Nanobody variants against a DUF7661 domain-containing protein

The target was a DUF7661 domain-containing protein: MRFDIYRRLQLDIEREAGQWAVYQSVAGKRVRAGEIVIPADVAEDELAAYLDDLYHEMARPGDSVTRVA

The starting nanobody (VHH), numbered sequentially along its chain, was: QVQLVESGGGLVQPGGSLRLSCAASGFLFRYFIMNWVRQPPGKGLEWVSGISIDGSITTYADSVEGRFTIIRDNDKKMVYLQMTSLKTEDTAVYYCAKDRTGGPEINYDPRALYSEGQGTQVTVSS

This is the structural model for those sequences.
């Protein structure tokens, strides 16, 4: 799954061994974003809302978190 | 939108007790660490207490440890601060705050302290 955060960054999120694994693209390479820890019981359909809540201080009017893949 | 509404403040004598409430809405409350921060008269924000997402871990500033208890109710989307043995130094506007860093650890960062609600005034005076 891929999410776009306020048109400023993209995160790839995968379910791995019962946990959410978060990656971002750095210089065209997929890199683990270990500083981002999503609680394991967040449902897949809650991920966009969770990310919006996590990043809300960066939001400007009209910004949204969208699933793009 | 994140909304945090603090209440329960008032005027109390030194040694008194007070319970603050924080009603949360507009975010997935059960997935975020919650904190109390306070602003003493003429000063910046200072961190008071934090609570883990399931409420199993609580942390306190040295100045309030042993006197204050943070509690959360995820079903009602509420955070409480039970204050006892109040001192004049506890006089401040109290705010609850949603954690901005994510993850399971209570990890207050003085550079990340902020308030979103109007707060509730606590005045400790004889």
């Amino acid at each position: 799954m891929r999410f776009d955060i306020y048109r400023r960054l993209q995160l790839d999120i995968e379910r791995e061994a019962g946990q959410w694994a978060v990656y971002q693209s750095v210089a065209g390479k997929r890199v683990r974003a270990g500083e981002i820890v999503i609680p394991a019981d967040v449902a897949e359909d809650e991920l966009a809302a969770y990310l919006d809540d996590l990043y809300h201080e960066m939001a400007r009017p009209g910004d949204s978190v969208t699933r793009v893949a | 939108q994140v909304q945090l509404v603090e209440s329960g403040g008032g005027l109390v004598q030194p040694g008194g007790s007070l319970r603050l409430s924080c009603a949360a809405s507009g975010f997935l409350f059960r997935y975020f660490i919650m904190n109390w921060v306070r602003q003493p008269p003429g000063k910046g924000l200072e961190w008071v207490s934090g609570i883990s997402i399931d409420g199993s871990i609580t942390t306190y500033a040295d100045s309030v440890e042993g006197r204050f208890t943070i509690i959360r109710d995820n079903d009602k989307k509420m955070v409480y601060l039970q204050m006892t043995s109040l001192k004049t130094e506890d006089t401040a506007v109290y705010y609850c705050a949603k954690d901005r860093t994510g993850g399971p650890e209570i990890n207050y960062d003085p550079r990340a302290l902020y308030s979103e609600g109007q707060g509730t005034q606590v005045t400790v005076s004889s």

The structures and binding effects described here came from model predictions, and experiments might show something different.

Trial 1 introduced p.Leu28Ser/p.Ser56Asp into the binder. Leu28 lay against target Ala49 and Tyr50, its backbone hydrogen-bonded to target Asp53, while Ser56 had no stable contact. Predicted binding was greatly reduced, and the start remained the baseline. No reliable complex emerged, possibly because a small polar serine could not cover that hydrophobic patch.

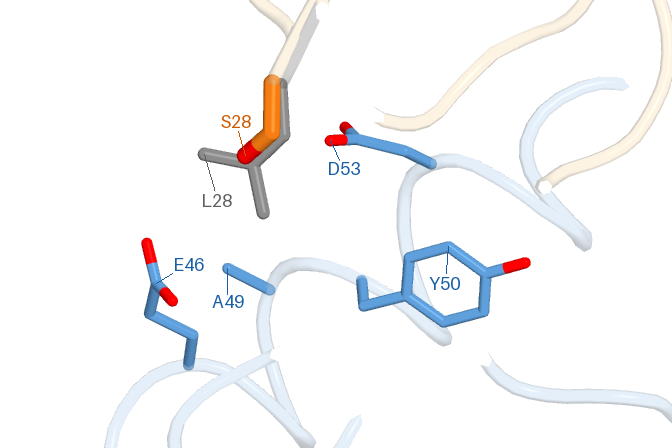
Binder p.Leu28Ser overlaid on the baseline pose, with the old side chain gray, the new one orange, and target Glu46, Ala49, Tyr50 and Asp53 blue. Here and below, any dashes link polar atoms that lie close in one sampled model; a bond that most other predictions lack is treated as absent in the text.

Trial 2 tested p.Phe32Met/p.Gly102Ala. Phe32 rested on target Tyr50, Asp53 and Leu54, and Gly102 grazed target Val37, Tyr50 and Leu54. The predicted effect was strongly negative. The binder could not be placed with confidence, and either the lost ring or the added methyl group might have been responsible.

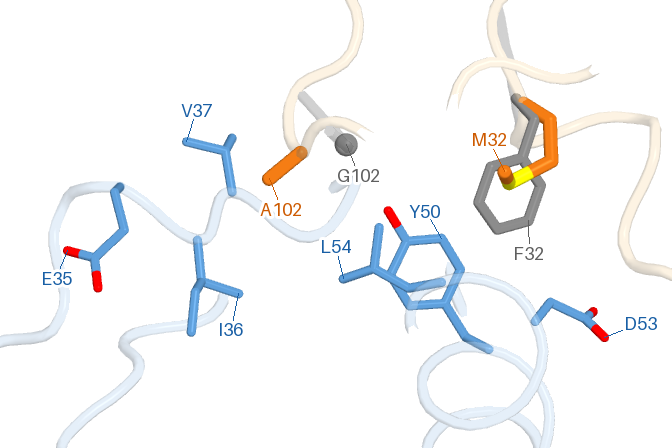
Binder p.Phe32Met/p.Gly102Ala overlaid on the baseline pose near target Val37, Tyr50, Asp53 and Leu54.

In trial 3, p.Leu28Thr/p.Ala112Phe replaced the leucine on target Ala49 and Tyr50 and an alanine with no lasting contact. The pair was expected to reduce affinity. The pose was uncertain, perhaps because threonine is shorter and more polar than leucine.

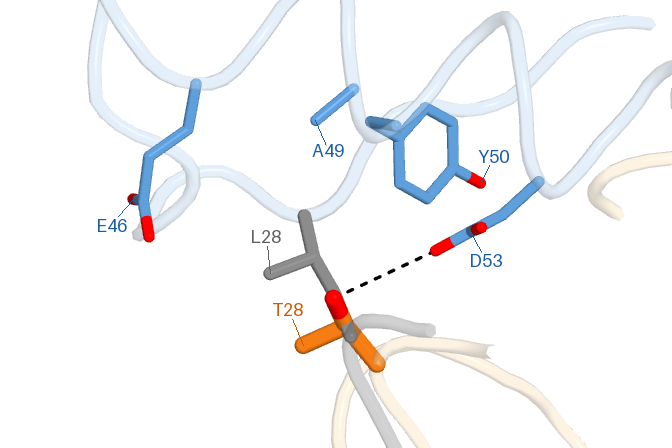
Binder p.Leu28Thr with target Glu46, Ala49, Tyr50 and Asp53.

Trial 4 made p.Tyr31His/p.Phe32Tyr. Tyr31 touched target Pro39, Asp41, Val42 and Tyr50 and hydrogen-bonded to the target's Glu46 and Asp41 backbone; Phe32 covered the adjoining helix surface. Predicted binding was sharply reduced, with no dependable pose. Histidine may have fallen short of tyrosine's partners, or the new hydroxyl at 32 may have been costly to bury.

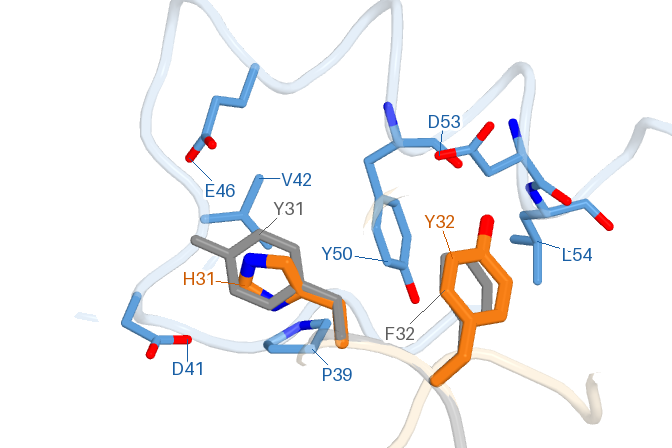
Binder p.Tyr31His/p.Phe32Tyr overlaid on the baseline pose near target Asp41, Glu46, Tyr50 and Leu54.

Trial 5 took p.Phe32Met alone, removing the ring that met target Tyr50, Asp53 and Leu54. This was expected to reduce affinity greatly. Again no clear pose emerged, so this mutation was sufficient to explain trial 2. Flexible methionine probably could not replace a flat aromatic surface.

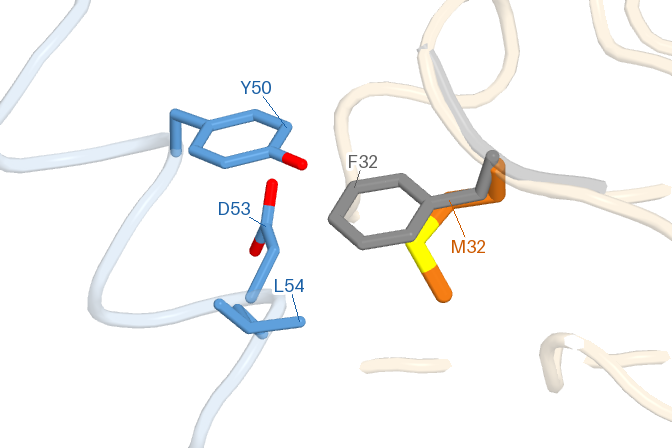
Binder p.Phe32Met overlaid on the baseline pose near target Tyr50, Asp53 and Leu54.

Trial 6 applied p.Phe27Ala/p.Arg100Asn. Phe27 leaned on target Asp53, and Arg100 formed a salt bridge with target Glu57. The predicted effect was large and negative, and the binding mode was unresolved. Losing the ring, the positive charge or both could account for this.

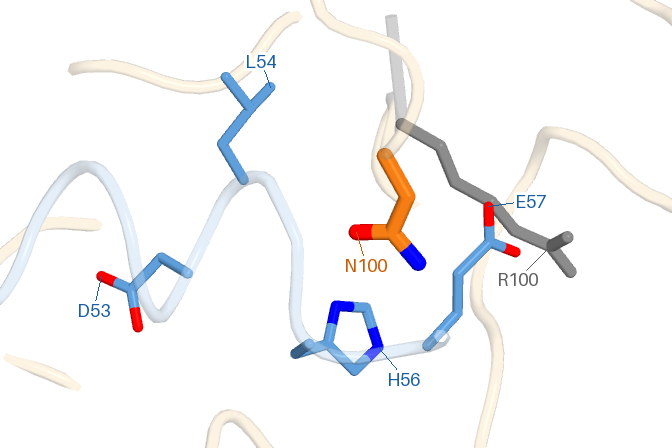
Binder p.Arg100Asn overlaid on the baseline pose near target Asp53, Leu54, His56 and Glu57.

Trial 7, p.Ile33Val, shortened a residue with no stable target contact. Predicted binding was improved, and the variant became the baseline. Val33 also stayed off the target, but the backbone of binder Gly103 gained a hydrogen bond to target Tyr50. Binder Tyr31 lost contact with target Pro39, and binder Glu116 lost its hydrogen bond to target His56. The smaller side chain may have let the neighbouring loops settle differently.

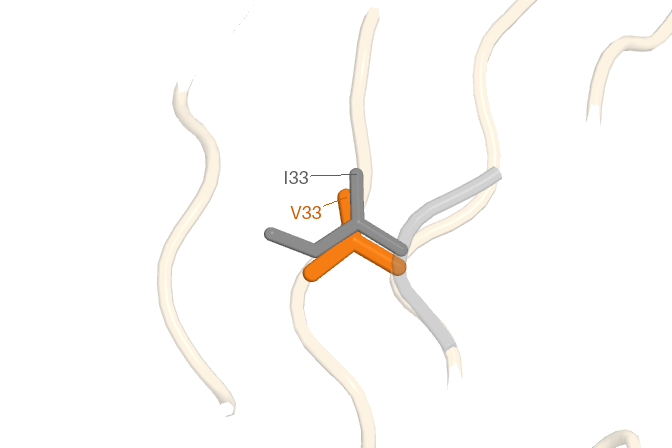
Binder p.Ile33Val, with no target residue close enough to draw.

In trial 8, p.Pro104Thr replaced a proline that now only brushed target Val37 and Pro39. The mutation was expected to enhance affinity and was kept. Thr104 sat against target Pro39, plausibly because removing the proline ring freed the backbone to approach this loop.

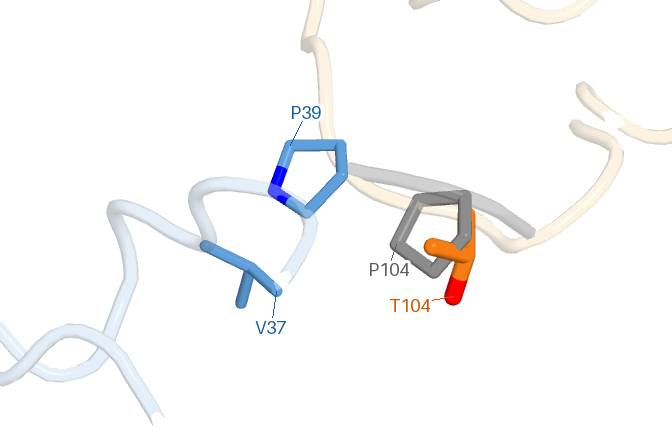
Binder p.Pro104Thr beside target Val37 and Pro39.

Trial 9 tested p.Arg30Lys/p.Thr101Leu. Arg30 formed a salt bridge with target Glu46, while Thr101 skimmed target Leu54. The predicted effect was positive, and both mutations joined the baseline. Lys30 only grazed target Glu46, and Leu101 remained in marginal contact with target Leu54. The contacts did not explain the gain, though the salt bridge appeared dispensable.

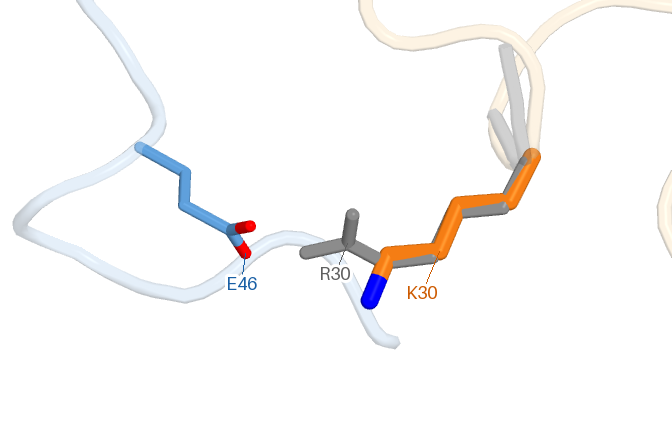
Binder p.Arg30Lys beside target Glu46.

Trial 10, p.Gly103Met, changed a glycine whose backbone hydrogen-bonded to the target's Val37 backbone and Tyr50. Predicted binding was greatly reduced. Met103 made neither bond and scarcely reached target Val37. Binder Lys98 lost a hydrogen bond to target His56, although binder Tyr31 regained target Pro39. A side chain here probably kept the two backbones apart.

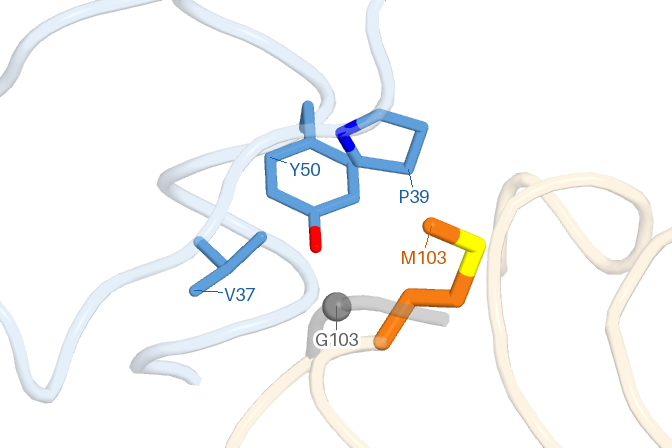
Binder p.Gly103Met with target Val37, Pro39 and Tyr50.

Trial 11 made p.Thr104Pro, returning proline to the position where threonine met target Pro39. The predicted effect was negative, so threonine stayed. Pro104 rested on target Val37 instead, supporting the inference from trial 8 that threonine fitted this loop better.

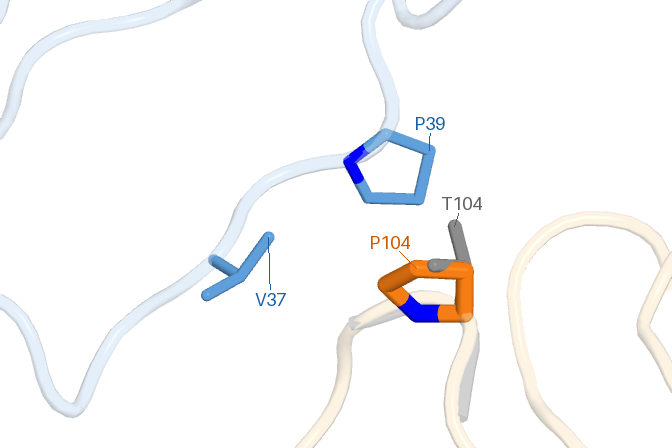
Binder p.Thr104Pro beside target Val37 and Pro39.

Trial 12 introduced p.Ile53Leu/p.Tyr108Arg. Binder Ile53 contacted target Pro39, and Tyr108 had no persistent partner on the target. Predicted binding was improved, and both were carried forward. Leu53 still met target Pro39, while Arg108 made no stable contact. Leucine's shape may have suited the proline, or the added charge may have complemented this acidic site from a distance, but the two were never tested separately.

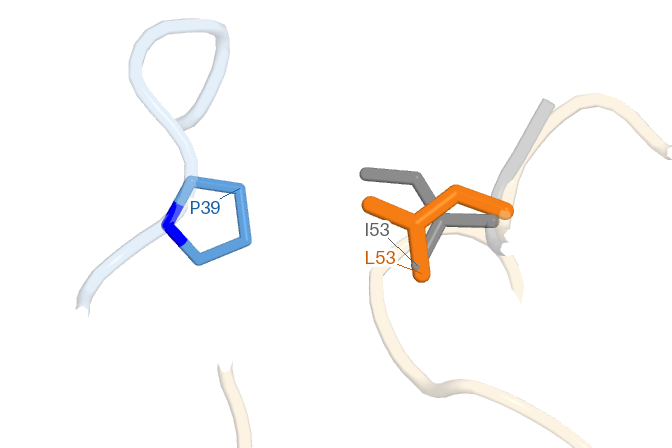
Binder p.Ile53Leu beside target Pro39.

In trial 13, p.Leu28His/p.Gly102Tyr altered the leucine on target Ala49 and Tyr50 and the glycine lightly touching target Val37, Tyr50 and Leu54. The pair was expected to reduce affinity severely. No trustworthy pose was found; polar histidine on a hydrophobic patch and crowding by tyrosine were both possible causes.

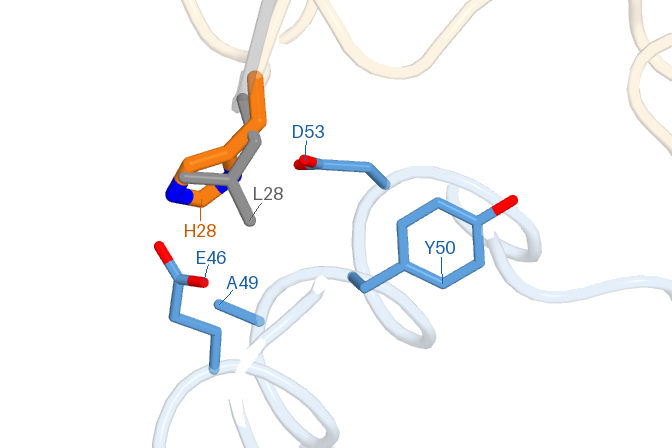
Binder p.Leu28His with target Glu46, Ala49, Tyr50 and Asp53.

Trial 14 applied p.Leu101Ile/p.Tyr114Leu. Leu101 brushed target Leu54, and Tyr114 lay across target His56 and Glu57. Predicted binding was reduced. Ile101 kept the faint contact, whereas Leu114 reached only target Glu57. Lost ring packing against target His56 was a plausible cause, though position 101 may have contributed.

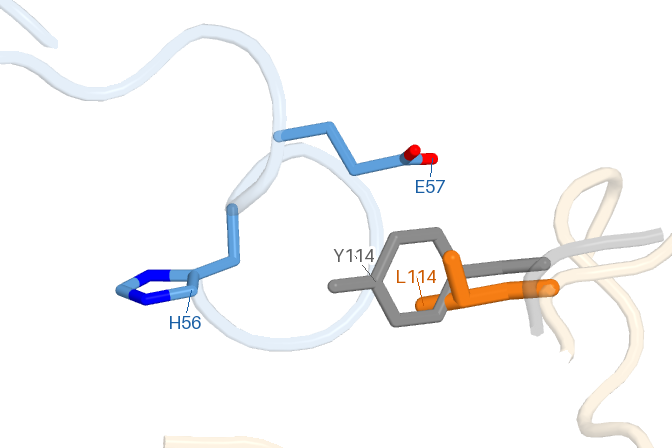
Binder p.Tyr114Leu with target His56 and Glu57.

Trial 15, p.Thr104Phe, exchanged the threonine against target Pro39 for an aromatic residue. This was expected to reduce affinity. Phe104 touched both target Val37 and Pro39, so lost contacts did not explain the result; the ring may have been too bulky for a comfortable fit.

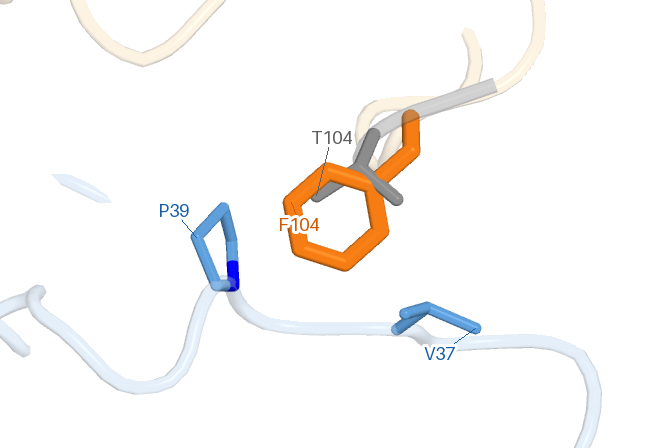
Binder p.Thr104Phe beside target Val37 and Pro39.

Trial 16 tested p.Leu28Tyr/p.Arg100His, at the leucine covering target Ala49 and Tyr50 and the arginine paired with target Glu57. The predicted effect was strongly negative. Tyr28 kept the backbone bond to target Asp53 but lay on target Glu46 and Ala49, leaving Tyr50. His100 offered target Glu57 a hydrogen bond in place of the salt bridge. Either the shifted packing or the lost charge pairing could have mattered.

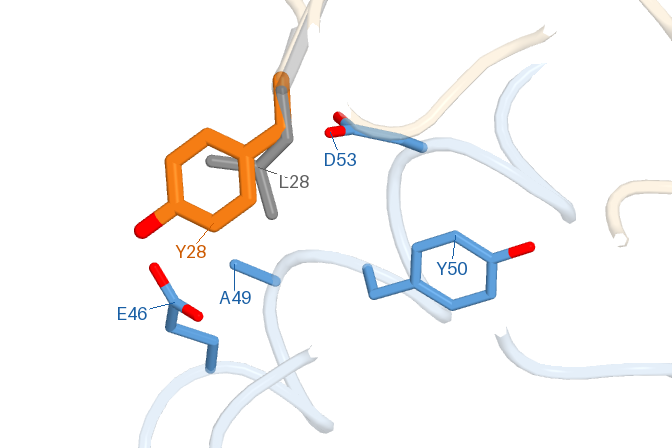
Binder p.Leu28Tyr with target Glu46, Ala49, Tyr50 and Asp53.

In trial 17, p.Gly103Glu replaced the glycine bonded through its backbone to target Val37 and Tyr50. Predicted binding was sharply reduced. Glu103 held no stable contact, and binder Phe32 left target Leu54, while binder Tyr31 picked up target Pro39. Since uncharged methionine had fared similarly, the likely problem was losing glycine's small size or backbone freedom.

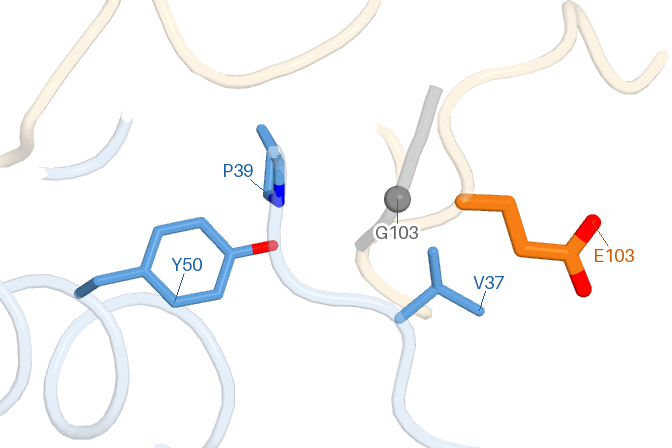
Binder p.Gly103Glu with target Val37, Pro39 and Tyr50.

Trial 18 made p.Leu28Ala/p.Tyr31Ala. Leu28 covered target Ala49 and Tyr50, while Tyr31 nestled among target Asp41, Val42, Glu46 and Tyr50 with its hydrogen bonds intact. The predicted effect was large and negative. No convincing complex remained, presumably because methyl groups could supply neither the packing nor tyrosine's polar bonds.

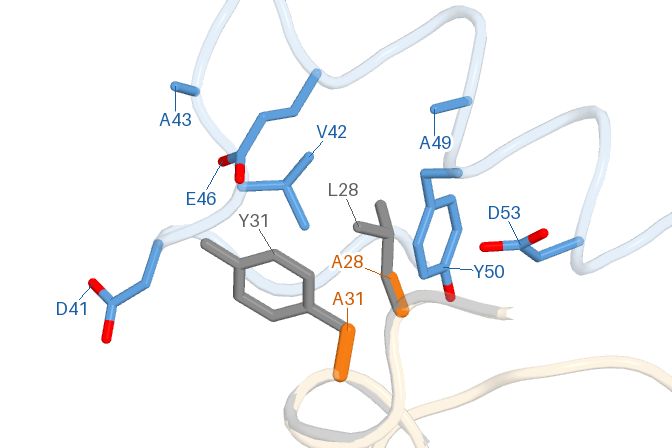
Binder p.Leu28Ala/p.Tyr31Ala overlaid on the baseline pose near target Asp41, Val42, Glu46, Ala49 and Tyr50.

Trial 19, p.Phe27His, changed the ring resting on target Asp53. It was expected to reduce affinity greatly. His27 made a backbone hydrogen bond to that aspartate in place of the packing. Binder Val2, Tyr31 and Arg100 lost packing against target His56, Glu46 and Glu57, respectively. Meanwhile binder Leu28 reached target Glu46, and binder Leu101 met target Glu35 and bonded backbone to backbone with target Val37. The smaller, more polar ring seemed to have shifted the whole interface.

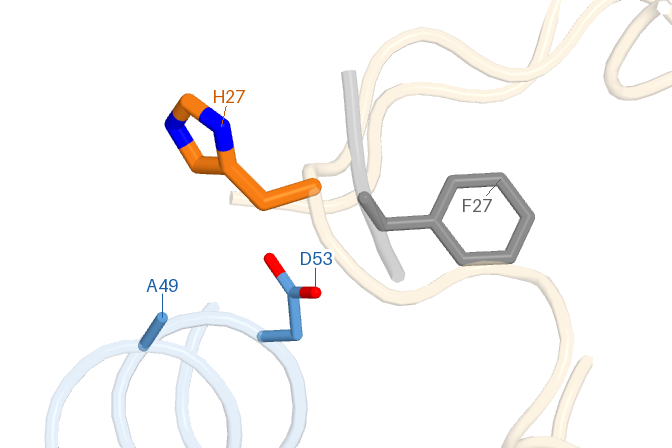
Binder p.Phe27His with target Ala49 and Asp53.

The best design was the baseline set in trial 12, carrying p.Arg30Lys/p.Ile33Val/p.Ile53Leu/p.Thr101Leu/p.Pro104Thr/p.Tyr108Arg. Its predicted binding was greatly improved over the start, and its interface was modelled with confidence.

Its sequence was: QVQLVESGGGLVQPGGSLRLSCAASGFLFKYFVMNWVRQPPGKGLEWVSGISLDGSITTYADSVEGRFTIIRDNDKKMVYLQMTSLKTEDTAVYYCAKDRLGGTEINRDPRALYSEGQGTQVTVSS

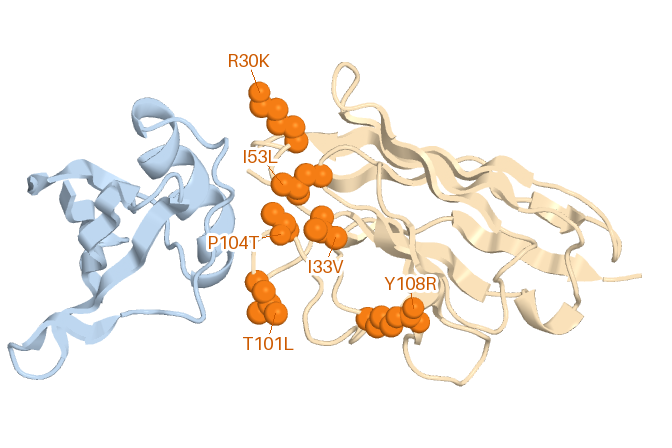
The final complex, with the target pale blue, the binder pale orange and side chains differing from the start as orange spheres.

The predictions favored a binder that covered the target's helical surface around Tyr50 and Asp53 with Phe27, Leu28 and Phe32, and linked target Asp41 and Glu46 through Tyr31. They also favored Lys98 bonding to target Asp53 and His56, a positive Arg100 facing target Glu57, and an aromatic Tyr114 across target His56 and Glu57. The target loop at Val37 and Pro39 was best served by glycine at binder position 103, threonine at 104 and an aliphatic residue at 53, with valine at 33 apparently helping indirectly.

Single mutations argued against histidine at binder position 27, methionine at 32, a long side chain at 103, and proline or phenylalanine at 104. Replacing binder Leu28, Tyr31, Arg100, Gly102 or Tyr114 was also disfavored, although that evidence came only from paired mutations.